Interviewer: The target is a Phytophthora RxLR effector protein, with this sequence: MEKSAADAFAKLKLNQGAYNALESPNLKTMSNYVDMVNKKYPDRQVSLLELLTKKYGEVLVAKVLVSVKKTGRWKEIPTKLQTQQLEGWMNNQKSVNDVFSILRITDERTFFPISRQVDTLDEYIKFFNAKNPQQKTDLSRALRDGFGGEEKFAILVSTAKDQPDTAMLAQNYQTTLSSDGLRKTTTQ

The starting binder is: SEEYREIIASLRRKIRRVERYLRFLKNANPSSPAARKRRSTAYDFGLATRSDLINRLKDAQRALRAQ

Folding the sequences together gives this model.
Amino acid sequence: MEKSAADAFAKLKLNQGAYNALESPNLKTMSNYVDMVNKKYPDRQVSLLELLTKKYGEVLVAKVLVSVKKTGRWKEIPTKLQTQQLEGWMNNQKSVNDVFSILRITDERTFFPISRQVDTLDEYIKFFNAKNPQQKTDLSRALRDGFGGEEKFAILVSTAKDQPDTAMLAQNYQTTLSSDGLRKTTTQ
Amino acid sequence: SEEYREIIASLRRKIRRVERYLRFLKNANPSSPAARKRRSTAYDFGLATRSDLINRLKDAQRALRAQ
Repeated sequence: MEKSAADAFAKLKLNQGAYNALESPNLKTMSNYVDMVNKKYPDRQVSLLELLTKKYGEVLVAKVLVSVKKTGRWKEIPTKLQTQQLEGWMNNQKSVNDVFSILRITDERTFFPISRQVDTLDEYIKFFNAKNPQQKTDLSRALRDGFGGEEKFAILVSTAKDQPDTAMLAQNYQTTLSSDGLRKTTTQ
Repeated sequence: SEEYREIIASLRRKIRRVERYLRFLKNANPSSPAARKRRSTAYDFGLATRSDLINRLKDAQRALRAQ
């Protein structure tokens, strides 16, 4: 069973790079094959997400899934796979900060405003908030906490604002005085 | 529009940097199975990063034309 799925994975050329695999129309073919195998042999379940994760690693799969979901030609299976990944983290009781760490977002440093790993974290926050409406958070708070607090995060944002490719998106993380009580202290 | 021209130039520089890193990884000769696996993983990550940067470059170019 697993050997048969591994053979199909290789024959469909899904083992030749994460980007190539997750953008490929062959991903649908593989998904259909996995569904067929799982219906025929329900006691020996195969997971396409697990096959991809074992081959490419969780972070790379997350990065490419969110990219293909935004810009890819064949979005059906990548969207399902991303949902499965988000559900997996939730079912394993991963906090938003845990997912920040899993995605290694600290390694992005001042590049974080255009990072696909940050885009993945944003998707998880939306998923988390829908399931935990009494404990909602947002991306700015999650990044602030993950980068080690308000002061450290402000330095990263300031640097990102000085870089042409991140400057526009870095504005999203500047504390706006109109969205919380900080305006009362006037920091202009 | 000057803002988008700077963004485009910065993205092009980052793409060239990633491409140099990809060439470095491709030419590397790691000596152990674990090191070869790490190189392969880094290469795939670099390809994904390059693709993301190219997509952002295309977005910036479209935004410039819309002005």

Designer: All structures and binding outcomes here are computed predictions, not laboratory measurements.

Interviewer: Before I order a binder with Ile7 to Val and Phe45 to His, do they hurt predicted binding?

Designer: Yes, predicted binding suffers. Ile7, in the binder's first helix, only grazes the target's Pro164, Asp165 and Met168. Phe45, in the second, rests against the target's Val59, Leu60 and Lys63. The variant has no reliable placement. Histidine's smaller, polar ring may suit that greasy patch poorly, but either mutation could be responsible. The starting design remains the baseline.

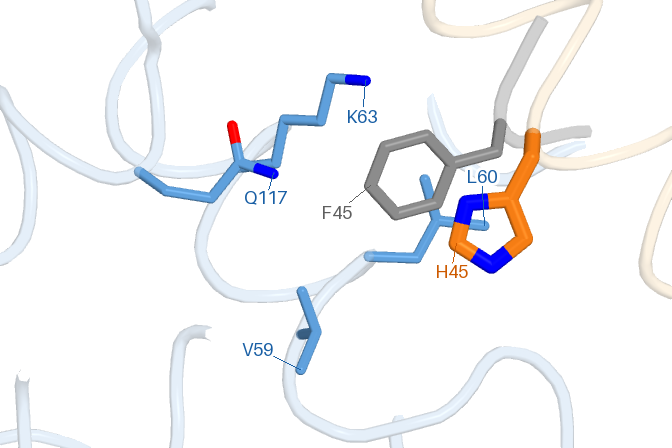
Phe45 to His beside Val59, Leu60 and Lys63, with the binder's old side chain gray, its new one orange and target residues blue. Each close-up shows one of several predicted models, with close polar atoms joined by dashes; a bond that most other predictions lack is treated as absent in the text.

Interviewer: Suppose Phe45 to Met were introduced alone. What would happen?

Designer: Binding would probably weaken sharply, and the model finds no convincing complex. Methionine is hydrophobic but flexible, so I infer that the target's Val59, Leu60 and Lys63 favor a broad, rigid surface.

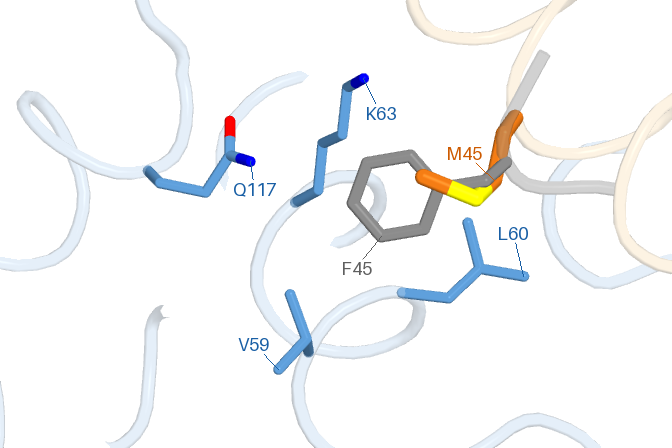
Phe45 to Met, with the target's Val59, Leu60 and Lys63.

Interviewer: How does Arg56 to Met change the binder's predicted affinity?

Designer: It probably raises it. Arg56, in the second helix, lies against the target's Ile114, hydrogen-bonds to its backbone and forms a salt bridge with Asp119, but also sits near the positive Arg116. Methionine keeps only the Ile114 packing, so relief from repulsion may outweigh the lost bonds. The binder's Asn55 also takes over from Ser51 in bonding to the target's Tyr19. Met56 joins the baseline.

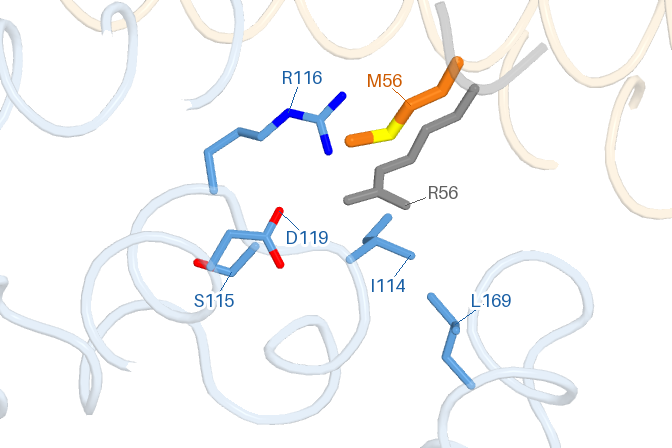
Arg56 to Met, with the target's Ile114, Arg116 and Asp119.

Interviewer: Is this binder improved by Ala48 to Lys?

Designer: It appears not; predicted binding is far worse. Ala48, in the second helix, sits against the target's Lys63, and with lysine no dependable arrangement emerges. A long, positive side chain probably both crowds and repels that neighbor.

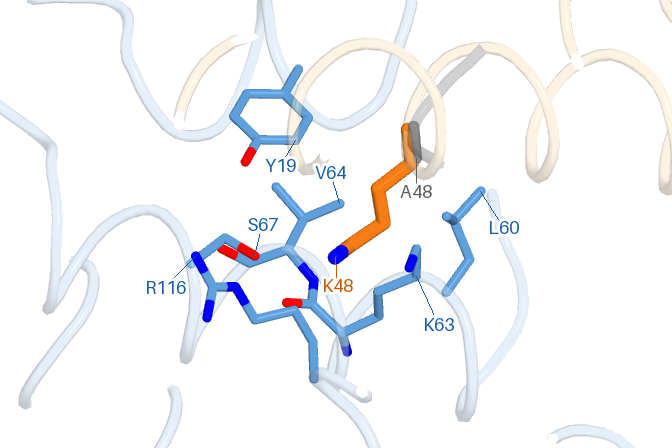
Ala48 to Lys, overlaid near the target's Tyr19, Lys63 and Val64.

Interviewer: Before I order Ala48 to Val, does the model say it hurts binding?

Designer: Yes, predicted binding drops. Valine adds the target's Tyr19 and Val64 to the Lys63 contact, and the binder's Asp44 gains contacts with Gly17 and Ala18. However, the binder's Asp52 loses its salt bridge to Lys63, and Asn55 its bond to Tyr19. Even modest bulk seems to disturb the surrounding polar pairings, so alanine stays.

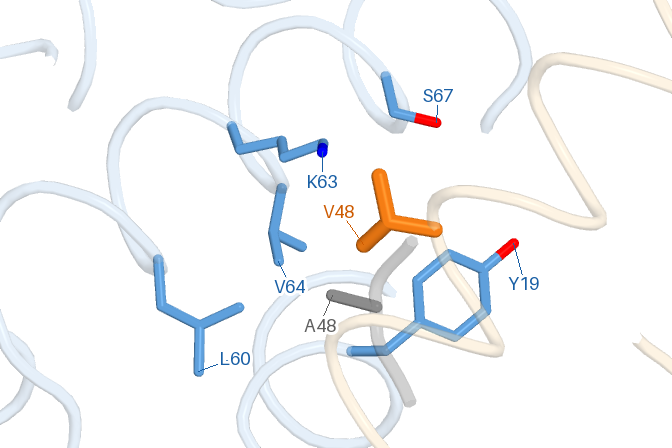
Ala48 to Val, with the target's Tyr19, Lys63 and Val64.

Interviewer: Suppose the binder had Asp52 to Asn. What would follow?

Designer: Binding would probably weaken greatly. From the second helix, Asp52 forms salt bridges with the target's Lys63 and Arg116 and hydrogen bonds with Tyr19 and Ser67. The asparagine variant cannot be placed with confidence. Its shape is nearly identical, which points to the negative charge as what matters.

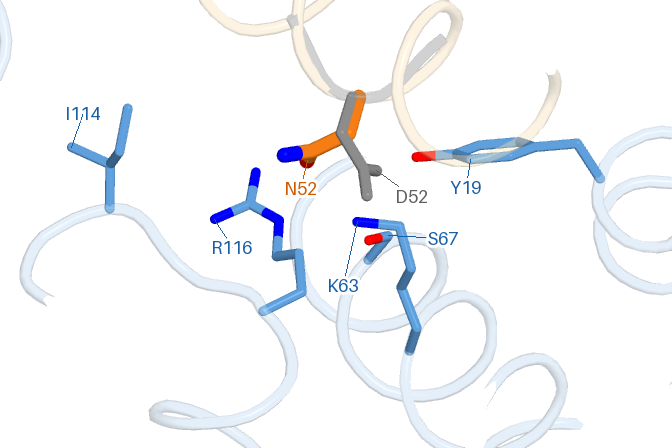
Asp52 to Asn, overlaid near the target's Tyr19, Lys63, Ser67 and Arg116.

Interviewer: What does Phe45 to Leu do to the binder's expected affinity?

Designer: It probably lowers it substantially. The ring's packing on the target's Val59, Leu60 and Lys63 gives way to an uncertain complex. As with methionine, being hydrophobic is apparently insufficient without the flat aromatic face.

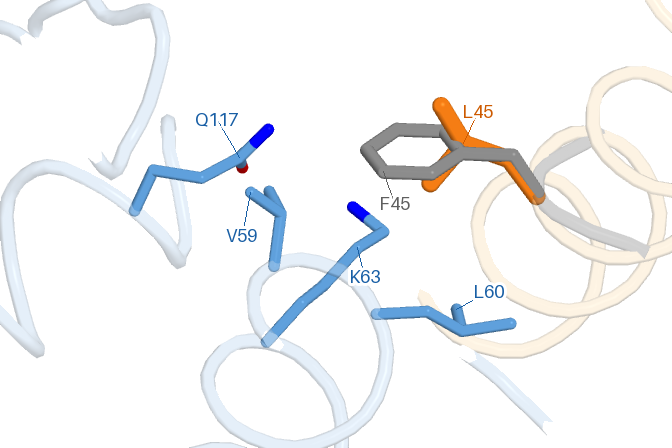
Phe45 to Leu, overlaid near the target's Val59, Leu60 and Lys63.

Interviewer: Is the binder improved by Glu3 to Arg together with Asn55 to Glu?

Designer: It appears so in the prediction. Glu3, early in the first helix, has no consistent contact in the baseline, while arginine brushes the target's Pro164, Ala167 and Met168. In the second helix, position 55 trades its hydrogen bond to the target's Tyr19 for packing on Thr71.

The binder's Asp44 also settles against Gly17 and Ala18, bonding to the Ala18 backbone, while its Ser10 and Lys14 lose packing on Pro164 and Asp165, respectively. I cannot divide the credit between the mutations, and both enter the baseline.

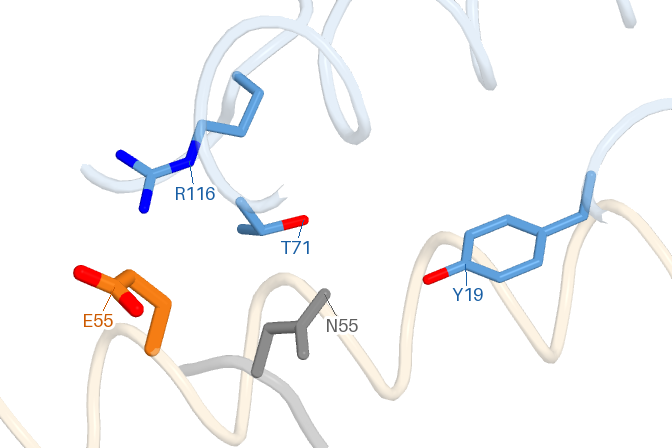
Asn55 to Glu, with the target's Tyr19, Thr71 and Arg116.

Interviewer: Before Asp44 to Lys goes on my order sheet, is it expected to hurt binding?

Designer: Yes, predicted binding suffers badly. Asp44, in the binder's second helix, nestles against the target's Gly17, Ala18 and Leu60 and hydrogen-bonds to the backbone of Ala18 and Tyr19. Lysine cannot accept hydrogen bonds from backbone amides, which may explain why the binder docks differently, with Lys44 against the target's Leu169.

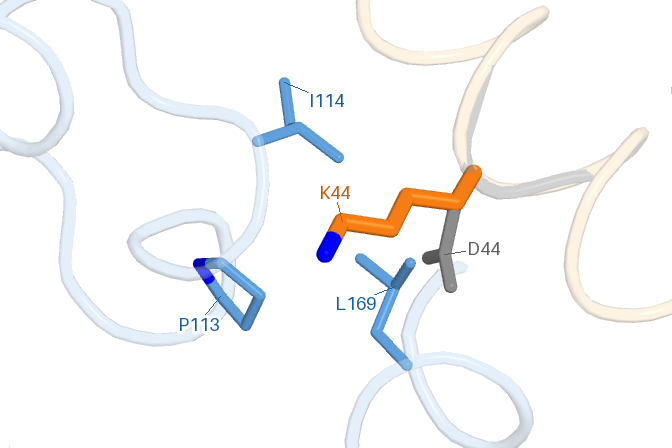
Asp44 to Lys in superimposed designs, with the target's Pro113, Ile114 and Leu169.

Interviewer: Suppose we took Asp44 to Gln instead. What would happen?

Designer: Binding would probably be much weaker, with no trustworthy placement. Glutamine can accept hydrogen bonds, but it is longer and neutral. The target's backbone at Ala18 and Tyr19 seems to need aspartate's short reach, its charge, or both.

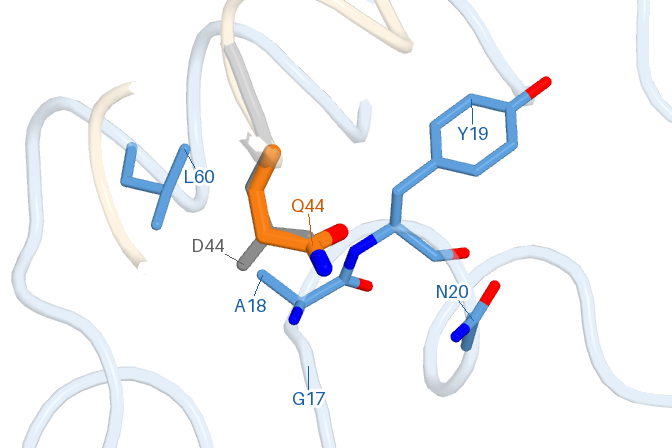
Asp44 to Gln, overlaid near the target's Gly17, Ala18, Tyr19 and Leu60.

Interviewer: How do Leu47 to Gln and Thr49 to Glu together change predicted affinity?

Designer: They probably lower it steeply. Both sit in the binder's second helix, where Leu47 leans on the target's Tyr19 and Thr49 hydrogen-bonds to Lys63. The variant yields no credible complex. Glutamine may cover the ring poorly, and glutamate may be too long despite its attractive charge, but their effects cannot be separated.

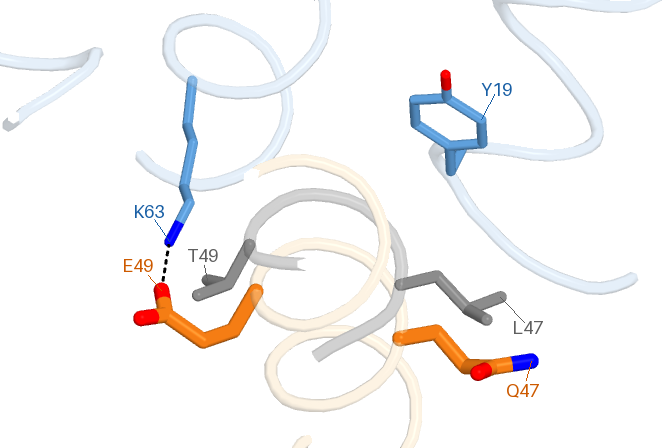
Leu47 to Gln and Thr49 to Glu, with the target's Tyr19 and Lys63.

Interviewer: Is this binder improved by Leu11 to Gln?

Designer: It appears so; predicted binding strengthens. Leu11, in the first helix, presses a nonpolar side chain against the target's charged Asp165. Glutamine hydrogen-bonds to it instead, plausibly a better match. The binder's Asp52 loses some packing on the target's Arg116, but Gln11 is carried forward.

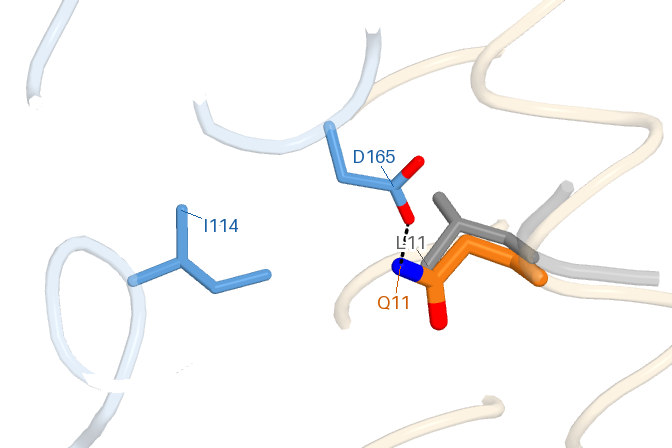
Leu11 to Gln, with the target's Ile114 and Asp165.

Interviewer: Before I order Ala48 to His, would it hurt predicted binding?

Designer: Yes, and severely. The binder's Ala48 now fits among the target's Tyr19, Lys63 and Val64, with a backbone hydrogen bond to Ser67. With histidine, the model cannot settle on a complex. Taken with lysine and valine, this suggests there is little room beyond a methyl group.

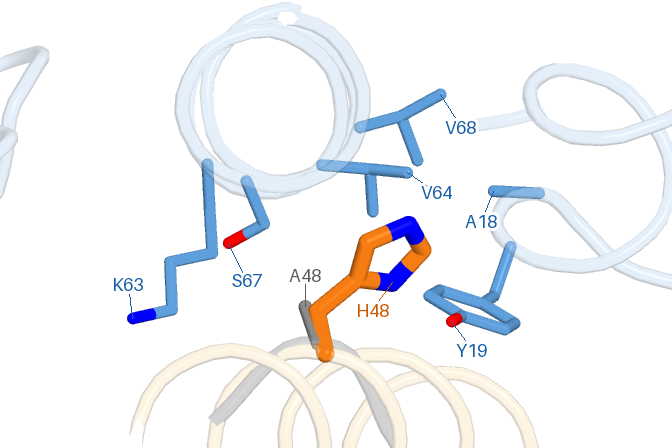
Ala48 to His, overlaid near the target's Tyr19, Lys63, Val64 and Ser67.

Interviewer: Suppose Asp52 to His were introduced into the binder. What then?

Designer: Binding would probably fall a long way. Histidine merely rests on the target's Arg116, without aspartate's salt bridges to Lys63 and Arg116 or its bond to Ser67. The binder's Asp44 also slips from Gly17 and Ala18 and touches the target's Tyr56. As with asparagine, the missing negative charge is the likely cause.

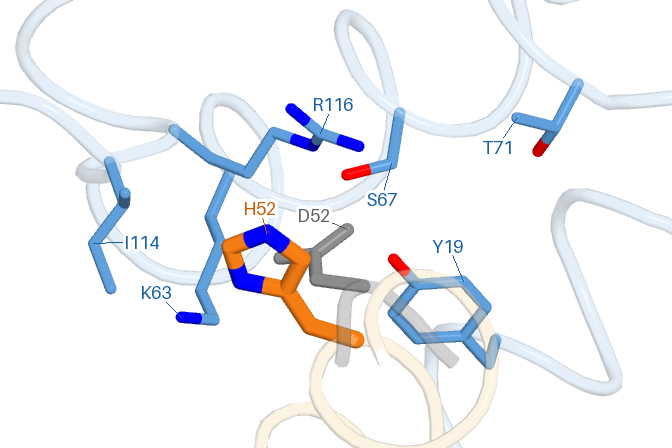
Asp52 to His, with the target's Lys63, Ser67 and Arg116.

Interviewer: How does Phe45 to Trp change the binder's modelled affinity?

Designer: It probably raises it. Tryptophan keeps the packing on the target's Val59, Leu60 and Lys63 and extends to Arg104. That fits a preference for a large aromatic face, which methionine and leucine lack. Trp45 becomes part of the baseline.

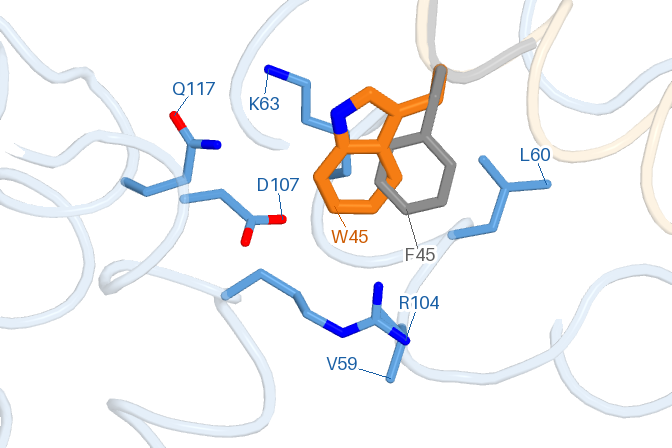
Phe45 to Trp, with the target's Val59, Leu60, Lys63 and Arg104.

Interviewer: Is the binder improved by Glu55 to Phe?

Designer: It appears not; predicted binding is about the same. Glutamate touches the target's Thr71, and phenylalanine touches both Thr71 and Lys70. Such different side chains faring alike suggests a tolerant position at the interface's edge. The baseline keeps Glu55.

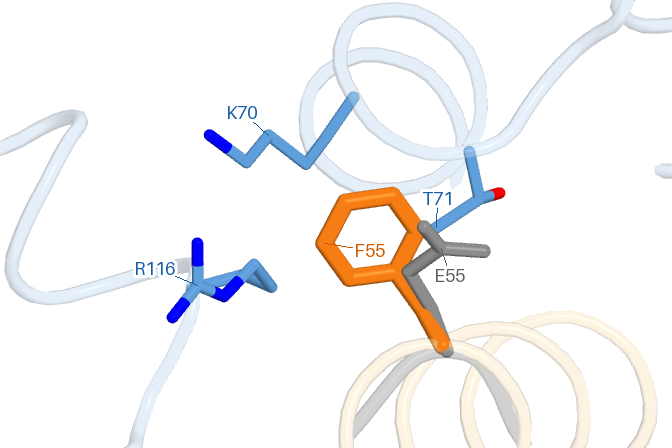
Glu55 to Phe, with the target's Lys70 and Thr71.

Interviewer: Before I order Thr49 to Ile, does it hurt binding in the model?

Designer: Yes, predicted binding suffers heavily. Isoleucine is branched like threonine but lacks a hydroxyl to bond with the target's Lys63. The binder adopts another orientation, in which Ile49 only skims the target's Arg116. The lost bond, the added bulk, or both may be responsible.

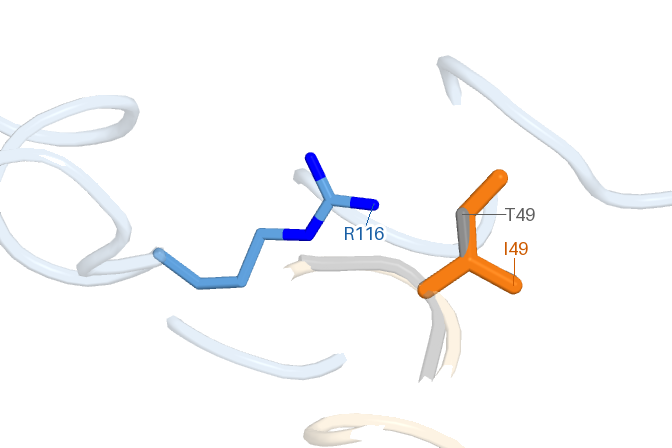
Thr49 to Ile in superimposed designs, with the target's Arg116.

Interviewer: Suppose the binder carried Asp44 to Val. What would happen?

Designer: Binding would probably weaken drastically. Valine is compact, but its side chain cannot hydrogen-bond to the target's backbone at Ala18 and Tyr19. The binder shifts, putting Val44 against the target's Leu169 and Asn172. Alongside lysine and glutamine, this suggests the site needs a short, negatively charged acceptor.

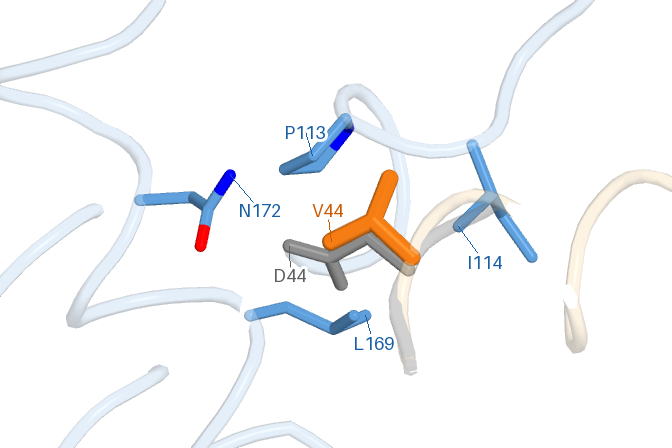
Asp44 to Val in superimposed designs, with the target's Leu169 and Asn172.

Interviewer: Which design comes out best overall?

Designer: The one combining Glu3 to Arg, Leu11 to Gln, Phe45 to Trp, Asn55 to Glu and Arg56 to Met. It is predicted to bind far better than the starting design, with a confidently modelled interface. Its sequence is: SERYREIIASQRRKIRRVERYLRFLKNANPSSPAARKRRSTAYDWGLATRSDLIEMLKDAQRALRAQ

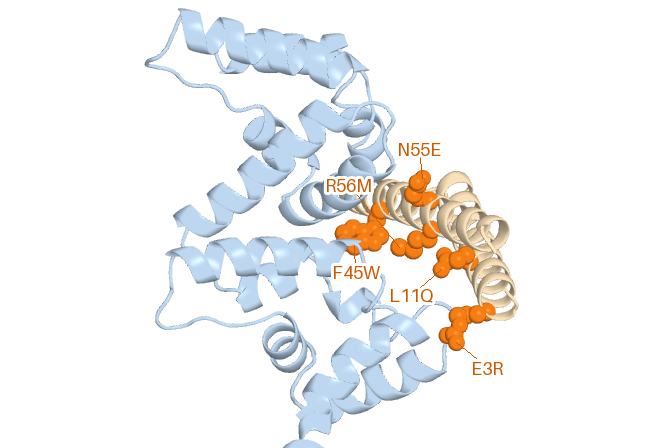
The whole final complex, with the target pale blue, the binder pale orange and side chains differing from the start as orange spheres.

Interviewer: What does this target want from a binder?

Designer: The predictions favor an interface carried by the binder's second helix. They favor aspartate at 44 for the target's backbone at Ala18 and Tyr19, and at 52 between the target's Lys63 and Arg116. Position 45 does best with a large aromatic, especially tryptophan, over the target's Val59, Leu60 and Lys63. Position 48 suits a tiny alanine, and 49 a threonine bonding to Lys63. Leu47 covers the target's Tyr19, though it is never changed alone. Neutral methionine is preferred to arginine at 56, while 55 seems permissive.

On the first helix, the predictions favor polar partners for the target's Asp165: Gln11, alongside Ser10 and Lys14. They argue against replacing either key aspartate, enlarging position 48, putting nonaromatic side chains at 45, losing the hydroxyl at 49, or bringing positive charge close to the target's Lys63 and Arg116.